The nanobody in this study covered a surface of a profilin-5-like protein from Centruroides, where a stretch of β-strands lay beside helices. The surface offered hydrophobic side chains, interspersed with polar and charged ones.

Target sequence: MSWSQYVTRLTNIPVGQGKCIFAAFHNLSDGKCFAQEPSRSPNVSPEEIKCIKRGFNSPGILFTSGVTLKGLRFVYLTSIDNTILARKRNLGCVIIKCPKLHAVLIGIYSCNETVNNVFKQMAEIVESCNYPSI

Starting nanobody sequence: QVQLVESGGGSVQAGGSLRLSCAASGYLSSSYQVAWFRQAPGKGDERVAVINRRSGNTNYADSVKGRFTISQDNAKNTVYLQMNSLKPEDTALYYCASFMRISKRSIIANWGQGTQVTVSS

Co-folded model of the target and the binder:
């Protein structure tokens, strides 16, 4: 399955089952997007990715700065393993580090989704990326 | 399943103190992280404090360091936020949340409804 197909799958999940309204893969080295859906939506910037990378190494930074995606500031909720959770009013985000790819998967969801359902869908994709079946 | 209920909010003069409680109805595993958040009028949410219930480790927003203390009483299934030296800027709806990763594909999150804190000049 291509990277584009993975992000398309996340946005096509039925409402209430972990649907993302935006999903993207970014390289952690240069912060560049290599797949996103919707394809015409503004990108998460390389500078925003740089801040996320720093936040994975030092989560305390996120207490002060929050998590900014596409110019929108989300309140930092918590970090659990390779996952950052954040929220902004009627939106949430899940950010999962993909160590084997040296990449991050970002999902933005609306308040009619639960973080658990969104995380479950995204974690399945990250597991496929880190531990591909032969 | 776990329900979180906040209490202890109210009105206080600047420089005063309040103690908020986040009580869990039902079992709350020591593997949960519990955090306090606040939502001020016309502003976005802010994470105020967090406790890892297993390790006892805590962390605080810079805006409250030295004034607020998060703690727990496992016998009462309750997490507290002691708020000292309160400022008008601390006026907000305070709510607690709990988070736990139970597997590679599952996070459990629970949210409280909140308790209002109003700090007058």
């Amino acid at each position: 399955m291509s990277w584009s197909q993975y992000v398309t799958r996340l946005t096509n999940i039925p409402v209430g089952q972990g649907k993302c309204i935006f999903a993207a893969f970014h390289n952690l080295s240069d912060g560049k997007c290599f797949a996103q859906e919707p394809s015409r939506s503004p990108n998460v910037s390389p500078e925003e990715i740089k801040c996320i990378k720093r936040g994975f190494n030092s989560p305390g930074i996120l207490f002060t700065s929050g998590v900014t995606l596409k110019g929108l500031r989300f309140v930092y909720l918590t970090s659990i393993d390779n996952t950052i959770l954040a929220r902004k009013r009627n939106l949430g985000c899940v950010i999962i580090k993909c160590p084997k790819l040296h990449a991050v998967l970002i999902g933005i969801y609306s308040c009619n989704e639960t973080v658990n359902n969104v995380f479950k869908q995204m974690a399945e994709i990250v597991e496929s990326c880190n531990y591909p079946s032969i | 399943q776990v329900q979180l209920v906040e209490s202890g909010g109210g009105s206080v003069q600047a420089g005063g103190s309040l103690r908020l409680s986040c009580a869990a109805s039902g079992y709350l595993s020591s593997s949960y992280q519990v955090a306090w958040f606040r939502q001020a009028p016309g502003k976005g949410d802010e994470r105020v404090a967090v406790i890892n219930r297993r390790s006892g480790n805590t962390n605080y927003a810079d805006s409250v360091k030295g004034r607020f203390t998060i703690s727990q009483d496992n016998a009462k299934n309750t997490v507290y936020l002691q708020m000292n030296s309160l400022k008008p800027e601390d006026t907000a709806l305070y709510y607690c949340a709990s988070f736990m990763r139970i597997s590679k594909r599952s996070i459990i999150a629970n949210w409280g409804q909140g308790t209002q804190v109003t700090v007058s000049s």

Residues are numbered sequentially along each chain, not by an antibody convention. All structures and changes in binding were predicted by computer, and none was measured.

The nanobody's framework lay against the target's Phe63, Leu77 and Arg87. Its third complementarity-determining region, CDR3, reached from the strand residues Leu77, Ile80 and Leu85 to the helix running from Val115 to Glu127. Each trial was compared with the parent, the best design up to that point. Substituted residues always belong to the nanobody, and their contact partners to the target.

## Trial 1: Positions 59, 99 and 106

Three substitutions were made together: Asn59 to Ile in CDR2, and Phe99 to Trp and Ser106 to Gln in CDR3. Asn59 had rested against the target's Phe63, Phe99 against Leu77 and Thr78, and Ser106 had hydrogen-bonded to Asn116. The combination was expected to reduce affinity, and the starting design remained the parent. The variant could not be placed reliably on the target. Larger side chains may have crowded the interface, but no single one could be blamed.

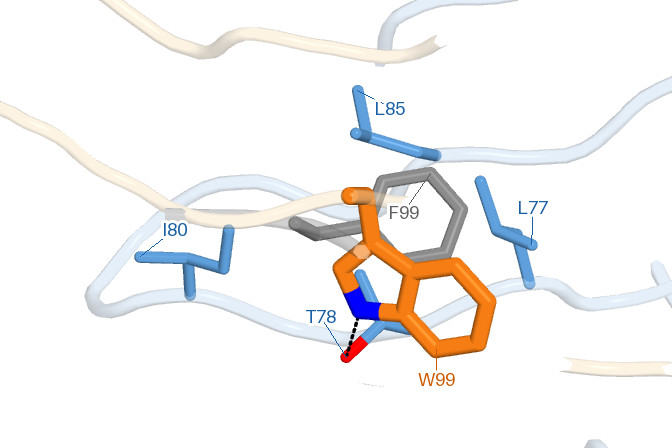
Phe99 to Trp near the target's Leu77, Thr78, Ile80 and Leu85, with the old side chain in gray, the new one in orange and target residues in blue. These views use one predicted model apiece and draw its polar contacts as dashes; only those that persist from model to model count as bonds in the text.

## Trial 2: Position 107

In CDR3, Ile107 was changed to Leu. Isoleucine had nestled against the target's Ile80, Leu85 and Phe119, with its backbone hydrogen-bonded to Asn116. This substitution was expected to enhance affinity and was carried forward. Leucine touched Leu85 and Phe119 but added no partner, so the contacts did not explain the gain. Its side chain branches farther from the backbone, which perhaps fitted this hydrophobic patch more comfortably.

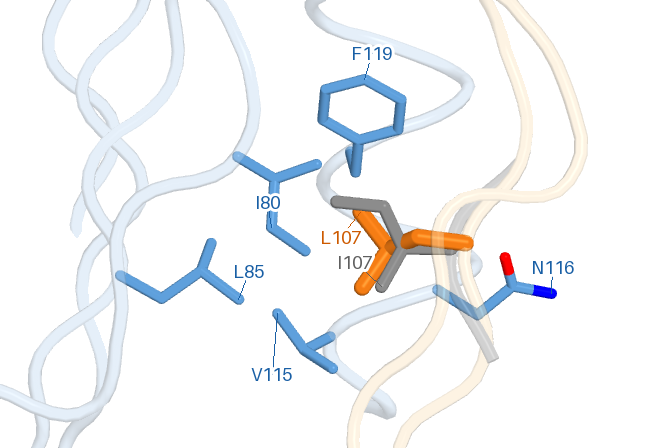
Ile107 to Leu among the target's Ile80, Leu85, Asn116 and Phe119.

## Trial 3: Positions 101 and 108

Arg101 to Lys was paired with Ile108 to Tyr, both in CDR3. Arg101 had formed a salt bridge with the target's Asp81, hydrogen-bonded to the Ile80 backbone and lain against Ile80 and Phe119; Ile108 had only grazed Asn116. Enhanced affinity was expected, and the variant became the parent. Lysine preserved the salt bridge and the packing against Ile80, while tyrosine settled against Asn116. The ring's broader contact may have helped, although the two effects were not separated.

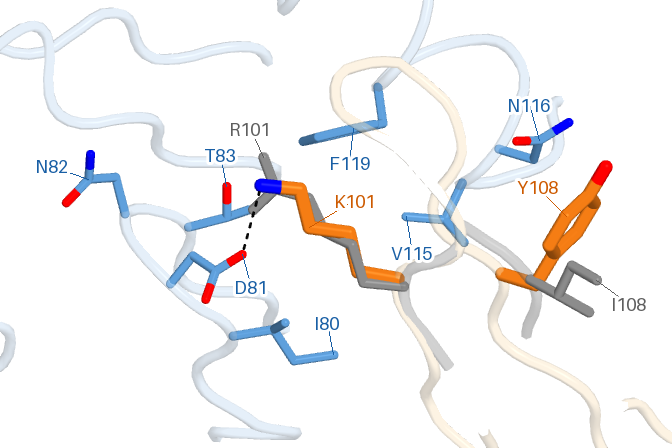
Arg101 to Lys and Ile108 to Tyr, with the target's Ile80, Asp81, Asn116 and Phe119.

## Trial 4: Positions 100, 105 and 108

This trial combined Met100 to Phe, Arg105 to Gly and Tyr108 to Leu in CDR3. Met100 had brushed the target's Ile80, Arg105 had formed salt bridges with Glu124 and Glu127, and Tyr108 had leaned on Asn116. The set was expected to reduce affinity greatly and was discarded. No dependable binding arrangement emerged. Glycine cannot pair with the helix's glutamates, a plausible cost, though the other substitutions may have contributed.

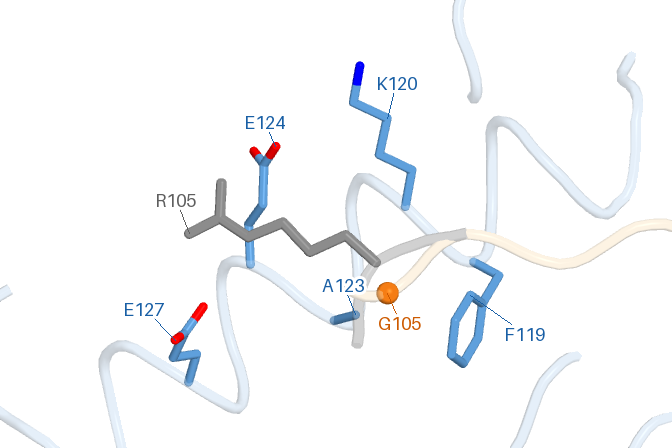
Arg105 to Gly beside the target's Lys120, Ala123, Glu124 and Glu127.

## Trial 5: Positions 101 and 107

Lys101 to Glu accompanied a return of Leu107 to Ile. The lysine had paired with the target's Asp81. In this parent, the leucine contacted Ile80, Thr83, Leu85 and Phe119, and its backbone bonded to Asn116. A large reduction in affinity was expected, so the parent stood. The modelled complex was too uncertain to interpret. Glutamate would probably repel Asp81, and isoleucine had already been the less favored residue in trial 2.

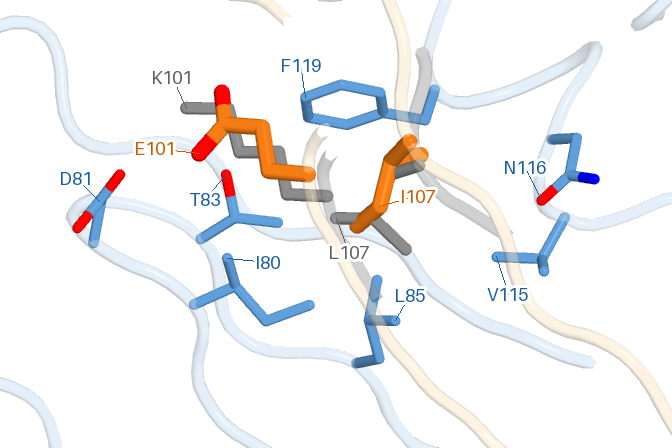
Lys101 to Glu and Leu107 to Ile near the target's Ile80, Asp81, Leu85 and Phe119.

## Trial 6: Position 107

Leu107, seated between the target's Ile80, Thr83, Leu85 and Phe119, was changed to Ser. On its own, this substitution was expected to reduce affinity sharply, and it was not kept. The prediction gave no trustworthy placement. Small, polar serine would presumably leave the hydrophobic patch uncovered.

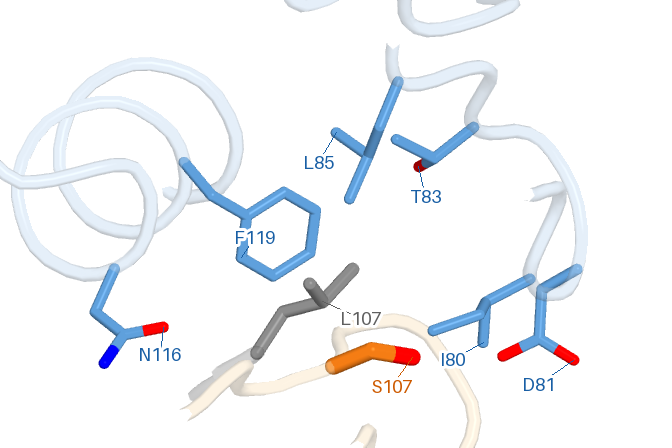
Leu107 to Ser, with the target's Ile80, Thr83, Leu85 and Phe119.

## Trial 7: Positions 100 and 106

Met100 to Trp and Ser106 to Leu altered CDR3 residues that had only skimmed the target, the first at Ile80 and the second at Asn116 and Phe119. The pair was expected to reduce affinity considerably, leaving the parent in place. Tryptophan still only grazed Ile80, and leucine only Phe119. These contacts did not account for the loss; the added bulk may have disturbed the loop's shape.

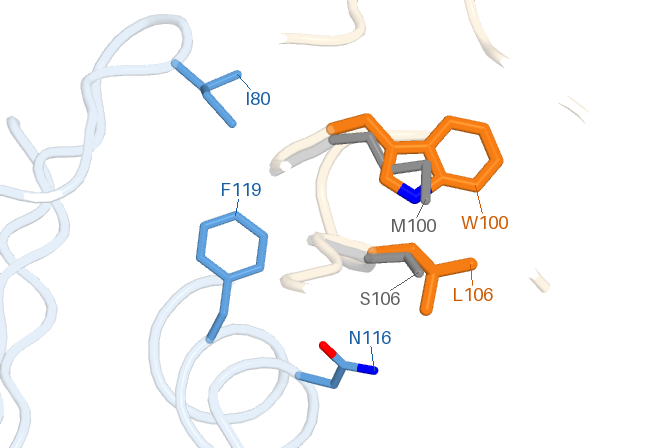
Met100 to Trp and Ser106 to Leu near the target's Ile80, Asn116 and Phe119.

## Trial 8: Positions 99, 104 and 108

The CDR3 substitutions were Phe99 to Val, Lys104 to Met and Tyr108 to Ser. Phe99 had covered the target's Leu77 and Thr78, Lys104 had lightly touched Phe119, Ala123 and Glu127, and Tyr108 had rested on Asn116. Affinity was expected to be much reduced, and the variant was dropped. Valine kept the same partners, but methionine and serine made only glancing contact. The nanobody's Ala109 gained a backbone hydrogen bond to Asn116, while its Gln33 lost one to the Ser79 backbone and Leu107 left Ile80. Removing both aromatic rings probably thinned the packing.

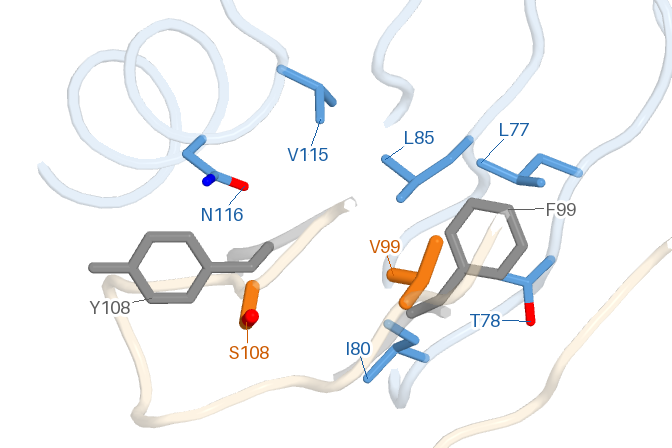
Phe99 to Val and Tyr108 to Ser, with the target's Leu77, Thr78 and Asn116.

## Trial 9: Positions 104 and 109

Lys104 to Trp was combined with Ala109 to Ile in CDR3. The lysine had hovered by the target's Phe119, Ala123 and Glu127, and the alanine had touched Val115. Together they were expected to enhance affinity, and both entered the parent. Tryptophan lay along Ala123, Glu124 and Glu127, while isoleucine reached Leu85 as well as Val115. The nanobody's Tyr108 gained a hydrogen bond to Asn116, and Leu107 traded Ile80 for Val115. Its Arg105 now lay against Lys120 and gave up the salt bridge to Glu127. Broader coverage of the helix and strand likely outweighed that loss.

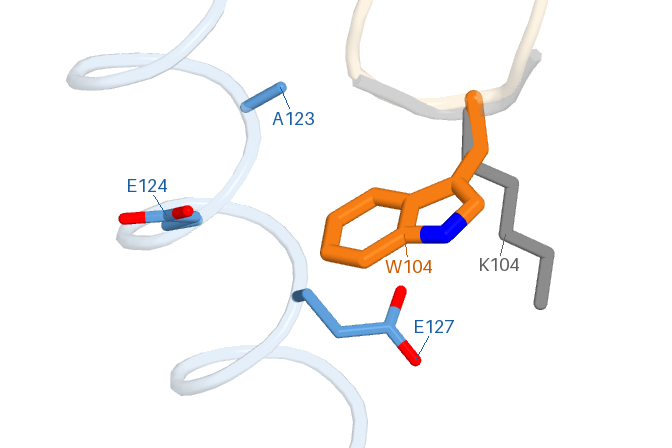
Lys104 to Trp beside the target's Ala123, Glu124 and Glu127.

## Trial 10: Position 99

The sole substitution was Phe99 to His, at the ring lying over the target's Leu77 and Thr78. It was expected to reduce affinity severely and was set aside. No well-defined complex was obtained. Histidine is aromatic but smaller and more polar, which suggested that a ring alone was insufficient beside Leu77.

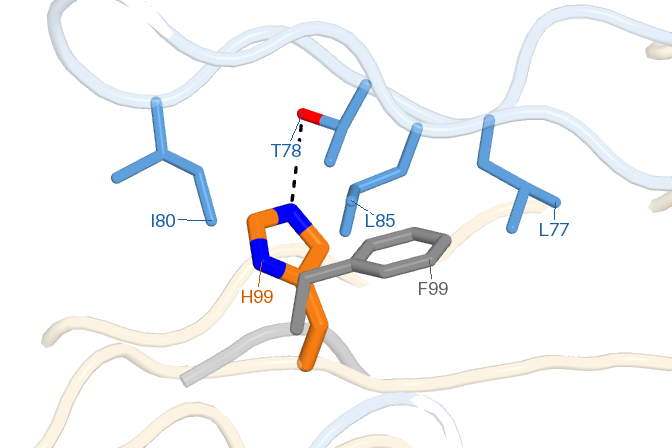
Phe99 to His near the target's Leu77, Thr78, Ile80 and Leu85.

## Trial 11: Positions 99 and 107

Phe99 to Tyr was tried with Leu107 to Ile. Phenylalanine had contacted the target's Leu77 and Thr78, and leucine had contacted Leu85, Val115 and Phe119. The expected result was a steep reduction in affinity, so neither was adopted. Tyrosine lost Leu77 and isoleucine lost Val115. Farther away, the nanobody's Gln33, Ala61 and Lys101 parted from Ser79, Phe63 and Phe119, respectively. Such scattered losses suggested that the whole nanobody had shifted.

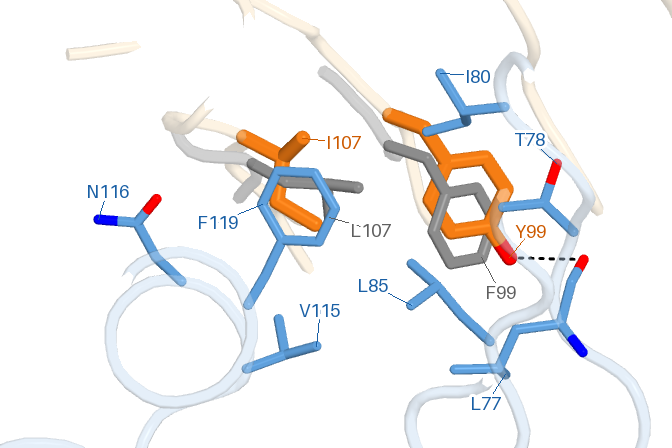
Phe99 to Tyr and Leu107 to Ile, with the target's Leu77, Thr78, Leu85, Val115 and Phe119.

## Trial 12: Positions 105 and 107

Arg105 to Leu was joined by Leu107 to Lys. Arg105 had paired with the target's Glu124 while lying close to the like-charged Lys120, and Leu107 had covered Leu85, Val115 and Phe119. This variant was expected to reduce affinity, and the parent was retained. Leu105 stayed against Lys120, without the salt bridge. Lys107 kept Phe119 but exchanged Leu85 and Val115 for Ile80, Thr83 and a salt bridge to Asp81. Amid smaller rearrangements elsewhere, the new charge pair apparently did not repay what was lost.

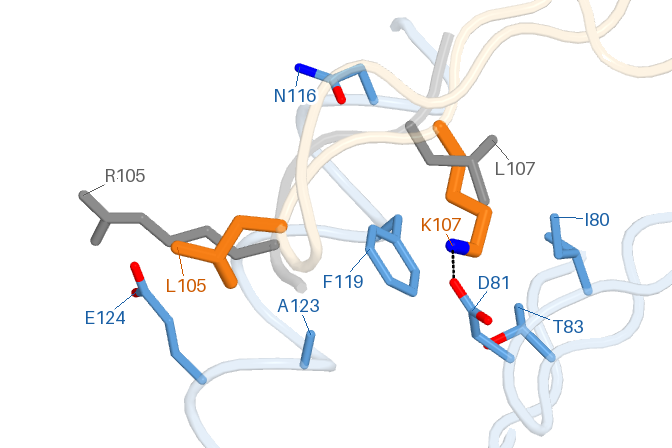
Arg105 to Leu and Leu107 to Lys near the target's Asp81, Phe119 and Glu124.

## Trial 13: Positions 99 and 109

Phe99 to Lys and Ile109 to Ala replaced side chains that had rested on the target's Leu77 and Thr78, and on Leu85 and Val115, respectively. They were expected to reduce affinity substantially and were not carried forward. The variant's position on the target was unresolved. A charge beside Leu77 and a shorter side chain beside Leu85 could each have weakened hydrophobic packing.

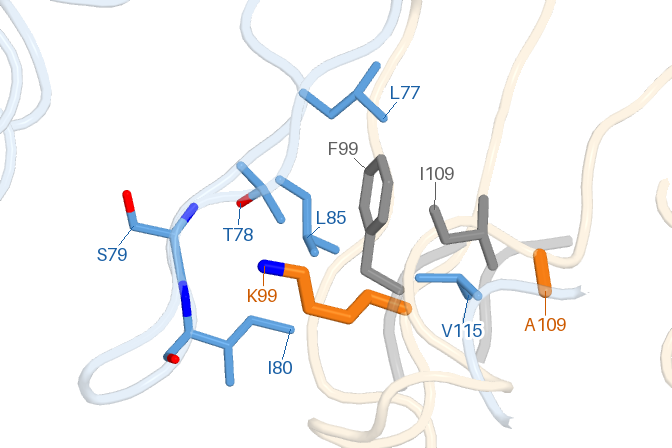
Phe99 to Lys and Ile109 to Ala, laid onto the parent's pose, with the target's Leu77, Thr78, Leu85 and Val115.

## Trial 14: Positions 32, 50 and 53

Tyr32 to Asn in CDR1 was combined with Val50 to Leu and Arg53 to Leu in CDR2. Val50 had grazed the target's Phe63, and the others had made no consistent contact. The three were expected to enhance affinity, giving a new parent. Leu50 lightly touched Leu77 and Thr78, while Asn32 and Leu53 still had no regular partner. The contacts offered little explanation, and an indirect effect on the loops was possible.

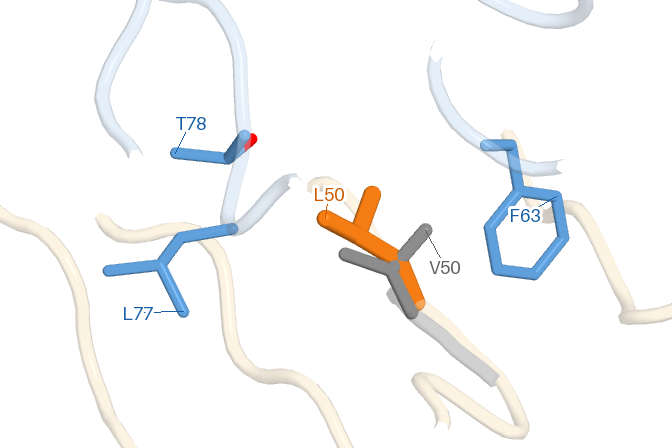
Val50 to Leu near the target's Phe63, Leu77 and Thr78.

## Trial 15: Positions 100 and 106

Met100 to Gln was paired with Ser106 to Gly. In this parent, Met100 had no consistent partner, and Ser106 just reached the target's Asn116 and Phe119. Affinity was expected to remain essentially unchanged, and the parent was kept. Glutamine brushed Ile80, and glycine stayed near the same residues as serine. Neither original side chain seemed to supply much direct binding.

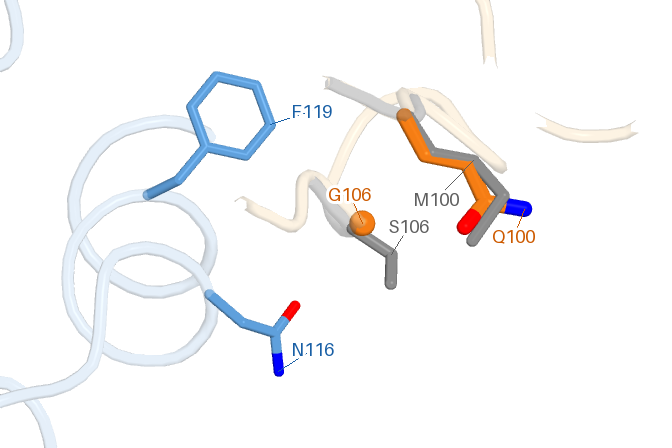
Met100 to Gln and Ser106 to Gly, with the target's Asn116 and Phe119.

## Trial 16: Positions 99 and 105

The substitutions were Phe99 to Met and Arg105 to Ile. Phe99 had lain on the target's Leu77 and Thr78, and Arg105 against Lys120, with a salt bridge to Glu124. Greatly reduced affinity was expected, and the parent did not change. No reliable arrangement was predicted. Methionine lacks a flat ring and isoleucine lacks a charge, so either could have been costly.

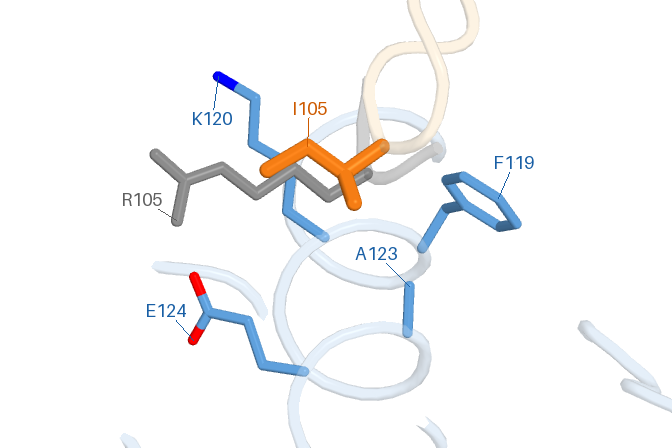
Arg105 to Ile beside the target's Phe119, Lys120, Ala123 and Glu124.

## Trial 17: Positions 50 and 107

Leu50 to Gln accompanied Leu107 to Tyr. Leu50 had skimmed the target's Leu77 and Thr78; Leu107 had fitted against Leu85, Val115 and Phe119, with its backbone bonded to Asn116. The pair was expected to reduce affinity by a wide margin and was rejected. Glutamine grazed Phe63 and Thr78. Tyrosine traded Val115 for Ile80 and lost the backbone bonding, while the nanobody's Tyr108 now bonded to Asn116 through its backbone instead of its side chain. The larger ring may have displaced the loop, though its effect was not isolated.

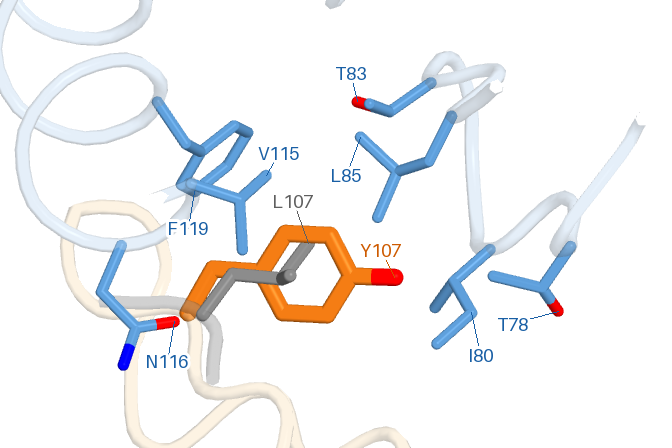
Leu107 to Tyr among the target's Ile80, Leu85, Val115, Asn116 and Phe119.

## The final design and its target

The best design was the variant from trial 14. It carried Tyr32 to Asn, Val50 to Leu, Arg53 to Leu, Arg101 to Lys, Lys104 to Trp, Ile107 to Leu, Ile108 to Tyr and Ala109 to Ile. Together these were expected to enhance affinity greatly over the start, and the interface was predicted with confidence.

Final nanobody sequence: QVQLVESGGGSVQAGGSLRLSCAASGYLSSSNQVAWFRQAPGKGDERVALINLRSGNTNYADSVKGRFTISQDNAKNTVYLQMNSLKPEDTALYYCASFMKISWRSLYINWGQGTQVTVSS

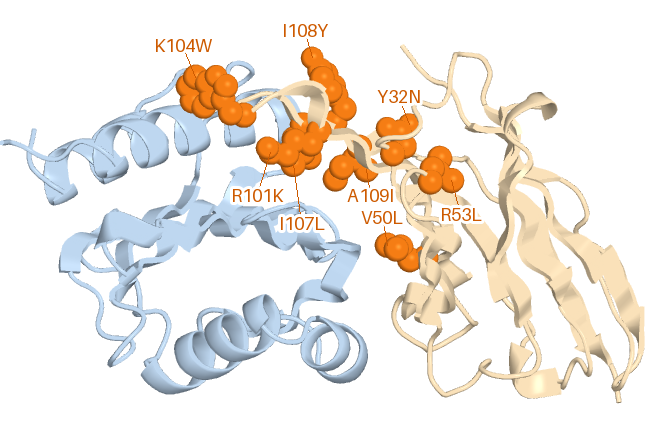
The final complex, with the target in pale blue, the nanobody in pale orange and side chains that differ from the start as orange spheres.

The predictions favored a CDR3 with closely fitting hydrophobic side chains. The clearest preferences were Phe99 over the target's Leu77 and Thr78, and Leu107 against Leu85, Val115 and Phe119, since both positions were tested singly. Evidence from combined substitutions supported Trp104 along the helix, Tyr108 at Asn116 and Ile109 between Leu85 and Val115. It also supported positive charges at nanobody positions 101 and 105, facing the target's Asp81 and Glu124.

Beyond CDR3, the nanobody's Gln33 bonded to Thr78 and Ser79. Its framework residues Phe37, Asp45, Arg47, Ala61, Tyr95 and Trp111 covered the area around the target's Phe63, Leu77 and Arg87. None of these was varied.

The predictions disfavored every variant that replaced Phe99 or Leu107, even with a close relative, and every one that removed the positive charge at position 101 or 105. At positions 100 and 106, they tolerated glutamine with glycine, but disfavored tryptophan with leucine, which added bulk without adding packing.